Engineer: The target is a DUF721 domain-containing protein: MAAMPASPEKHIGDAIFKLFKALGMKERFEENMALFYWDSTVGKEIARHTEPMKVNQGILFVKVDNDAWRNELTFLKHEIIQKLNEKLGKKTIEEIKFY

The starting antibody Fv, with heavy (HC) and light (LC) chains each numbered sequentially, is: VH: QVQLVQSGAEVKKPGASVKVSCKAFGYTFTKHLMHWVRQAPGQGLEWVGWIGPLYGTTNYAQKFQGRVTMTRDTSISTAYMELSRLRSDDTAVYYCARYSSGRYAFDIWGQGTMVTVSS VL: DIQMTQSPSSVSASVGDRVTIACRASESVITDLNWYQQRPGKAPQLLIYAASNLQSGVPSRFSGSGSGTDFTLTINSLQPEDFATYYCQQSFIFTYTFGGGTKLEIK

Folding the sequences together gives this model.
């Protein structure tokens, strides 16, 4: 298979993975990658109104700057979870809490 | 039957604004994002943006930011796209399209509205 | 944004031929890639979603394949009604970009 240029996100993700593996913290790595991939998963407009804060036991917590976007994102939640897990390569995120 | 019916063709002068409507039939209007896509004569499809009809949030392509406004009236199941400060290269057919969250695709399209911008 | 590049820009083929159209994304869209058919003077219609799934009512001679950045649309046994322009579209992010289109002409 011919080599393909890796995205900047993949190169950064590989470095972070090696750090977490060295510390014996693979599960924390997967959680932090969800935060890292948020902007590139939802796009610029949604990212402007959101701040991913943490992942705890498969729950991603995202701060939203107004009620209209909080409600719209809650409506879109299933799609966001699916796209984020596709980027992560496994079912890491099971739920999103928008606050 | 599920369909989207758009307002009629418009002829405008440069600098004017146009507002195209898209009325939804046969489905719950507020349960699907509504997209707008344009196509200049002889050219390809260009995504303009979407509106979430329930809560009124919008997401515009960067090219149109500042010139496009998408709105809706849920009481008549109708979405609107307004494009201001028109230029001749805004001449295009403008389509509305329903988003299927299960398919992540535009599964129903309006018939298109021709907007011609000429001096 | 994710740029979508289609090739070829046009193709001529005979009824019964097999035609393959390529679409390449500037970064991975996993399998969130759709194909639309647009006949002259008509609105586009959804043909294939999620890279390989046929929309309801689409003939089985159409198929899609690929993942990541490289995708193909294949039409087996080309029919006269397949004269149209075909567009790929990524739906991986909420800024839904299209490829430039491939015009299929029937000889």
């Amino acid at each position: 298979m011919a080599a393909m240029p890796a995205s900047p996100e993949k190169h950064i993700g590989d470095a972070i993975f090696k750090l977490f593996k060295a510390l014996g913290m693979k599960e924390r790595f997967e959680e932090n990658m969800a935060l890292f991939y948020w902007d590139s998963t939802v796009g610029k407009e949604i990212a402007r109104h959101t701040e991913p804060m943490k992942v705890n036991q498969g729950i991603l917590f995202v701060k939203v700057d107004n009620d209209a976007w909080r409600n719209e994102l809650t409506f879109l939640k299933h799609e966001i979870i699916q796209k984020l897990n596709e980027k992560l390569g496994k079912k890491t995120i099971e739920e999103i809490k928008f606050y | 039957q599920v369909q989207l019916v758009q307002s009629g063709a418009e002829v405008k002068k440069p600098g004017a604004s146009v507002k195209v409507s898209c009325k939804a039939f046969g489905y719950t209007f507020t349960k699907h994002l509504m997209h707008w896509v344009r196509q200049a004569p002889g050219q390809g499809l260009e995504w303009v943006g979407w509106i979430g009809p329930l809560y009124g949030t919008t997401n515009y392509a960067q090219k149109f930011q500042g010139r496009v406004t998408m709105t809706r009236d849920t009481s008549i199941s109708t979405a609107y796209m307004e494009l201001s400060r028109l230029r001749s290269d805004d001449t295009a057919v403008y389509y509305c399209a329903r988003y299927s969250s299960g398919r992540y695709a535009f599964d129903i399209w309006g018939q298109g509205t021709m907007v011609t911008v000429s001096s | 944004d994710i740029q979508m590049t289609q090739s070829p820009s046009s193709v001529s083929a005979s009824v019964g031929d097999r035609v393959t159209i390529a679409c390449r994304a500037s970064e991975s869209v996993i399998t969130d890639l759709n194909w639309y058919q647009q006949r002259p003077g008509k609105a586009p219609q959804l043909l294939i979603y999620a890279a390989s799934n046929l929309q309801s009512g689409v003939p089985s001679r159409f198929s899609g394949s690929g993942s990541g950045t490289d995708f193909t649309l294949t039409i087996n046994s080309l029919q006269p009604e397949d004269f149209a322009t075909y567009y790929c579209q990524q739906s991986f992010i909420f800024t839904y970009t299209f490829g430039g289109g491939t015009k299929l002409e029937i000889k």

Analyst: All structures and binding changes here are computed rather than measured.

Engineer: Would HC Tyr99Phe help or hurt the interaction?

Analyst: Hurt, and badly, the predictions say. In CDR-H3, HC Tyr99 lies against target Glu79 and hydrogen-bonds to it. Phenylalanine lacks only the hydroxyl, yet leaves no reliable binding pose, which suggests that bond is an anchor.

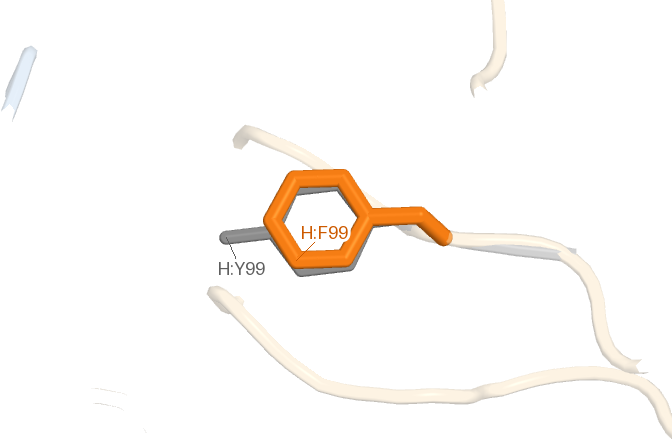
HC Tyr99Phe is shown with the old side chain gray and the new orange; target residues, blue in other close-ups, are too distant to draw. The close-ups each come from a single predicted structure, whose polar contacts are dashed; the text follows the consensus of the predictions, so the two can differ.

Engineer: If the binder carried HC Tyr55Phe, would binding get stronger?

Analyst: No, it is predicted to weaken sharply. This CDR-H2 tyrosine rests against target Asn71 and Glu72, and with phenylalanine the binder's placement becomes uncertain. Those polar neighbours may favor the hydroxyl, though no specific hydrogen bond shows why.

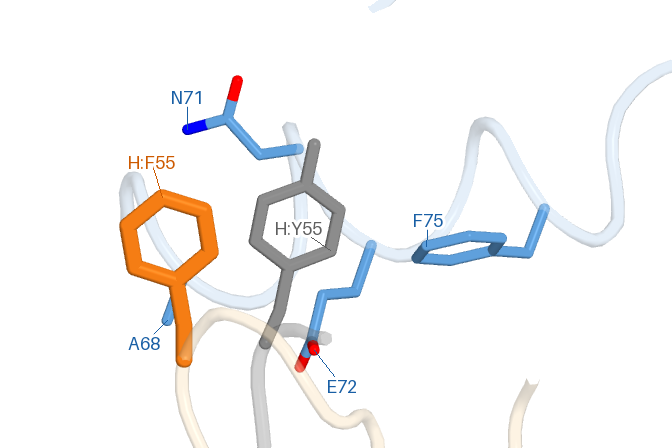
HC Tyr55Phe appears with target Ala68, Asn71, Glu72 and Phe75.

Engineer: I'm deciding whether to order HC Thr30Asp. Does it bind better or worse than the working design?

Analyst: Neither; predicted binding is about the same. HC Thr30, in CDR-H1, only grazes target Phe75, and aspartate makes no lasting contact, so little is at stake. Threonine stays.

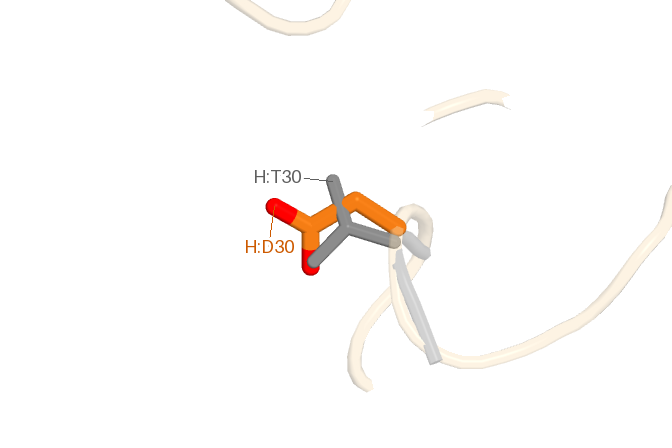
HC Thr30Asp is shown with no target residue in range.

Engineer: Would HC Asn59Arg compromise the hold on the target?

Analyst: Yes, the modelled hold suffers severely. HC Asn59 in CDR-H2 sits against target Glu45. Arginine offers an opposite charge, but no dependable complex emerges. Its long side chain may not fit where the compact amide does.

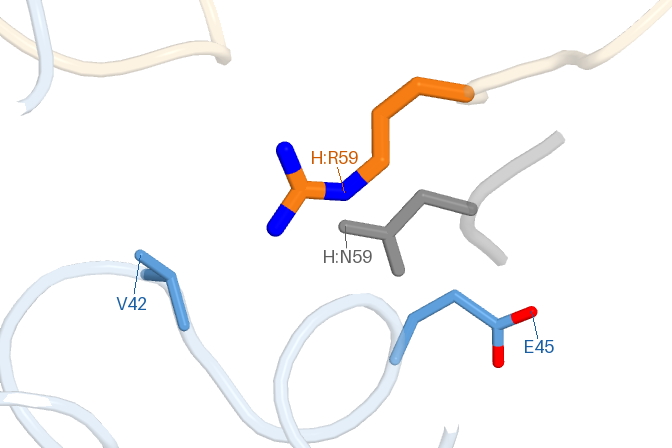
HC Asn59Arg appears with target Val42 and Glu45.

Engineer: Does HC Tyr55Leu help or hurt?

Analyst: It hurts predicted binding greatly. The tyrosine's contacts with target Asn71 and Glu72 give way to an uncertain pose. Like phenylalanine, leucine offers this polar patch nothing polar, which may be their shared problem.

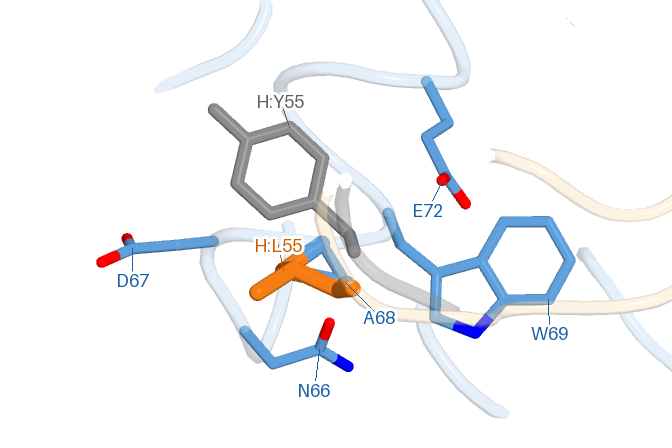
HC Tyr55Leu is overlaid in the new pose beside target Asn66, Asp67, Ala68, Trp69 and Glu72.

Engineer: With LC Ser91Asp, would binding get stronger?

Analyst: No, it is expected to be far weaker. LC Ser91 in CDR-L3 makes a backbone hydrogen bond to target Lys83, while the aspartate variant has no convincing pose. A larger, charged side chain may disturb the loop, even with a lysine nearby.

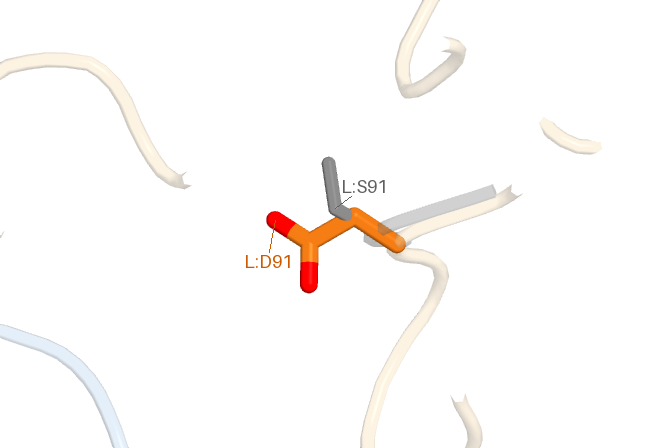
LC Ser91Asp is overlaid in the new pose, with no target residue near enough to draw.

Engineer: Suppose I order LC Phe94Tyr. Is it better or worse than the working design?

Analyst: Worse; computed binding drops steeply. LC Phe94 in CDR-L3 nestles against target Val42, Ile46, Glu79 and Ile80. With tyrosine, the binder cannot be placed reliably, probably because burying a hydroxyl in this mostly hydrophobic patch is costly.

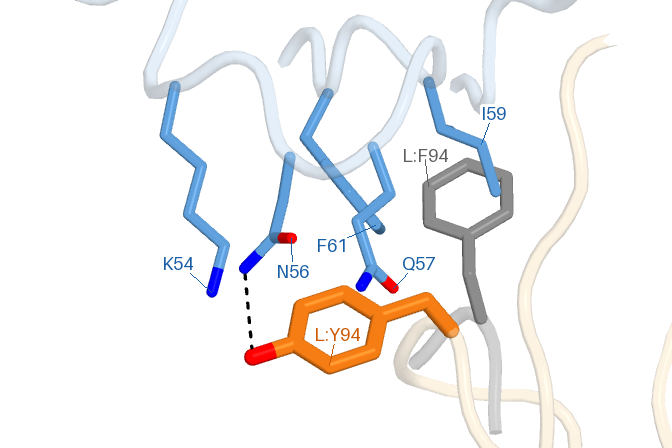
LC Phe94Tyr is overlaid in the new pose beside target Lys54, Asn56, Gln57, Ile59 and Phe61.

Engineer: Is LC Asp32Ile likely to compromise the hold?

Analyst: Yes, the predicted loss is large. LC Asp32 in CDR-L1 sits near target Glu86, another negative charge. Isoleucine removes that repulsion but yields no trustworthy pose. A branched hydrophobic group may suit this charged surface even less.

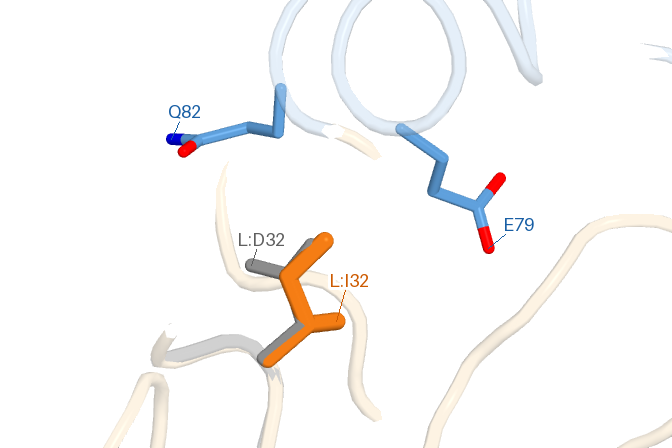
LC Asp32Ile is overlaid in the new pose beside target Glu79 and Gln82.

Engineer: Would HC His32Met help or hurt?

Analyst: Neither, really, in the predictions. This CDR-H1 histidine has no consistent target contact, and methionine merely brushes target Phe75. After this step, the working design is still the starting one.

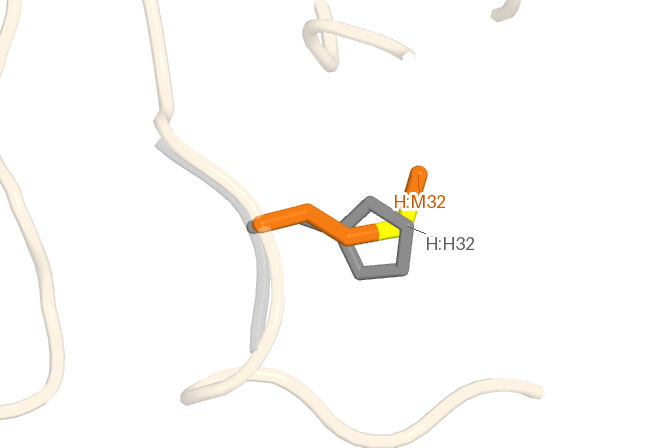
HC His32Met is shown without any nearby target residue.

Engineer: If the binder carried LC Ile93Ser, would it bind more strongly?

Analyst: Yes, predicted binding strengthens. In CDR-L3, isoleucine leans on target Thr41, whereas serine lightly touches target Ser40 through Gly43. Meanwhile, LC Phe92 gains contact with target Thr41, and LC Phe94 with target Leu76. The smaller residue may let the loop settle closer. This swap joins the working design.

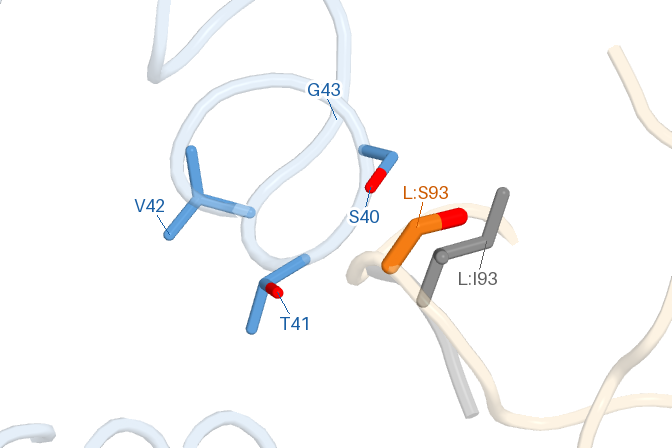
LC Ile93Ser appears with target Ser40, Thr41, Val42 and Gly43.

Engineer: I'm considering ordering LC Phe92Ser on top of that. Better or worse?

Analyst: Better; modelled binding improves, and the swap is kept. The CDR-L3 phenylalanine lies against target Thr41 and Lys87, while serine only skims target Lys83. The contacts don't explain the gain, though a small polar residue may sit more comfortably beside these lysines.

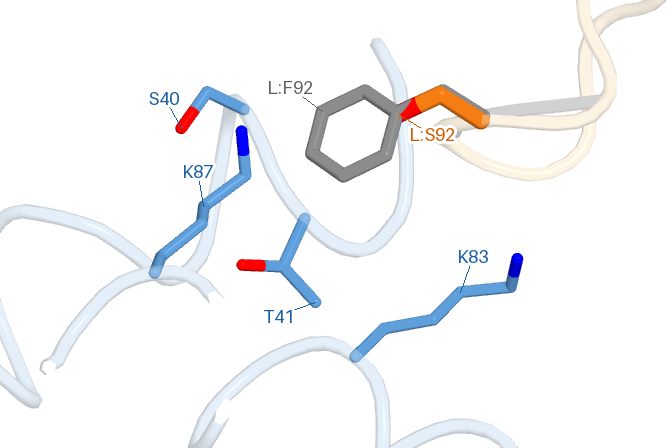
LC Phe92Ser appears with target Ser40, Thr41, Lys83 and Lys87.

Engineer: Would HC Tyr55His loosen the hold?

Analyst: Yes, the computed hold is much weaker. Histidine still meets target Asn71 and Glu72, as tyrosine does, so contacts alone don't account for it. Taken with phenylalanine and leucine, this suggests the site needs tyrosine's ring and hydroxyl together.

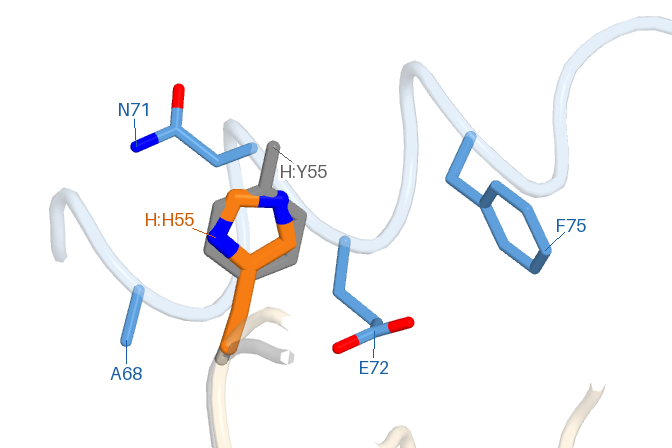
HC Tyr55His appears with target Ala68, Asn71, Glu72 and Phe75.

Engineer: And HC Gly56Asn, help or hurt?

Analyst: Neither; predicted binding hardly moves. Both residues just reach target Glu72 from CDR-H2, so the added amide apparently finds no useful partner. Glycine stays.

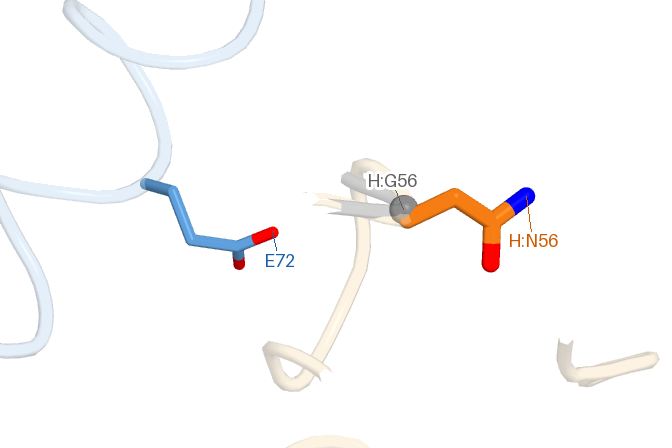
HC Gly56Asn appears with target Glu72.

Engineer: Would binding get stronger with HC Lys31Gly?

Analyst: No, it is expected to stay about the same. Lysine or glycine, this CDR-H1 position makes only glancing contact with target Phe75, so the side chain seems to contribute little. The swap is not carried forward.

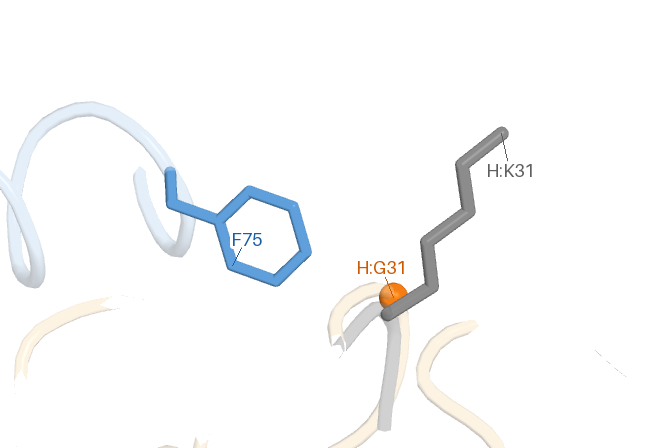
HC Lys31Gly appears with target Phe75.

Engineer: If I order HC Asn59His, does it bind better or worse than the working design?

Analyst: Far worse, by prediction. Asparagine's fit against target Glu45 gives way to a poorly defined complex. Histidine and arginine are both larger, which points to limited room, so asparagine stays.

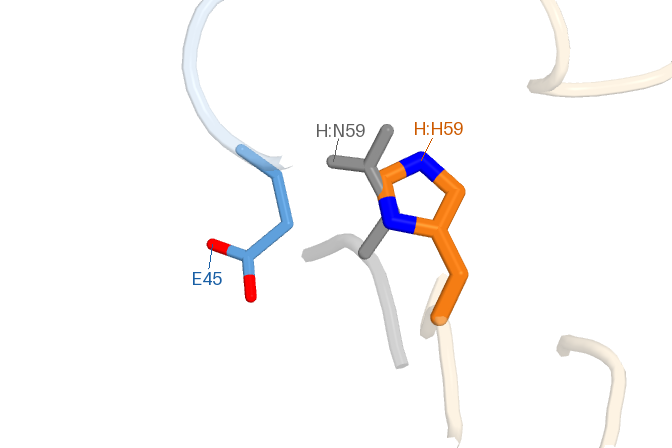
HC Asn59His appears with target Glu45.

Engineer: Would LC Asp32Ser compromise the hold?

Analyst: Unlikely; the predicted hold tightens, and the swap is kept. In the working design, the aspartate forms a salt bridge with target Lys83 but remains near target Glu86. Serine touches both lightly. Relieving the repulsion seems to outweigh losing the bridge. Isoleucine also removes the charge, so being small and polar probably matters, although that step lacks the CDR-L3 swaps.

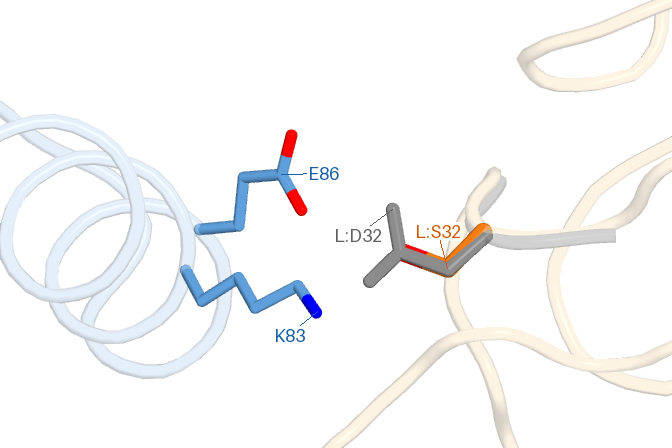
LC Asp32Ser appears with target Lys83 and Glu86.

Engineer: Which design ranks best overall?

Analyst: The one carrying LC Asp32Ser/Phe92Ser/Ile93Ser, predicted to bind far better than the start, with a confidently modelled interface: VH: QVQLVQSGAEVKKPGASVKVSCKAFGYTFTKHLMHWVRQAPGQGLEWVGWIGPLYGTTNYAQKFQGRVTMTRDTSISTAYMELSRLRSDDTAVYYCARYSSGRYAFDIWGQGTMVTVSS VL: DIQMTQSPSSVSASVGDRVTIACRASESVITSLNWYQQRPGKAPQLLIYAASNLQSGVPSRFSGSGSGTDFTLTINSLQPEDFATYYCQQSSSFTYTFGGGTKLEIK

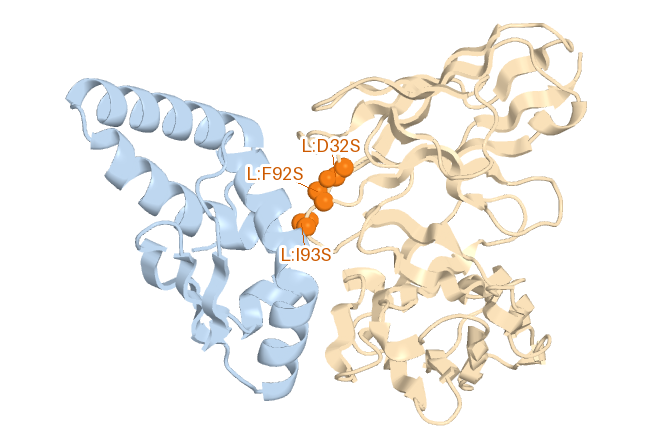
The whole final complex shows the target pale blue and the binder pale orange, with changed side chains as orange spheres.

Engineer: What does this target want from a binder?

Analyst: The predictions favor hydrogen-bonding side chains at HC Tyr99, Tyr104 and Thr57, facing target Glu79, Gln82 and Glu72 respectively. They also favor HC Tyr55 against target Asn71 and Glu72, compact HC Asn59 at target Glu45, and LC Ser91 with its backbone bond to target Lys83.

Hydrophobic contact comes from LC Phe94 among target Val42, Ile46, Leu76 and Ile80, from HC Trp50 on target Trp69, and from HC Leu33 on target Leu76. LC Ile30 lies along target Glu86 and Lys87. For LC Ile30 and HC Leu33, Trp50, Thr57 and Tyr104, the evidence is contacts alone.

At LC positions 32, 92 and 93, the predictions prefer small, neutral, polar serine, while the swaps at HC 30, 31, 32 and 56 offer little. They argue against replacing HC Tyr55 or Tyr99, enlarging HC Asn59, adding a hydroxyl to LC Phe94, placing aspartate at LC 32 or 91, or putting a bulky hydrophobic residue at LC 32.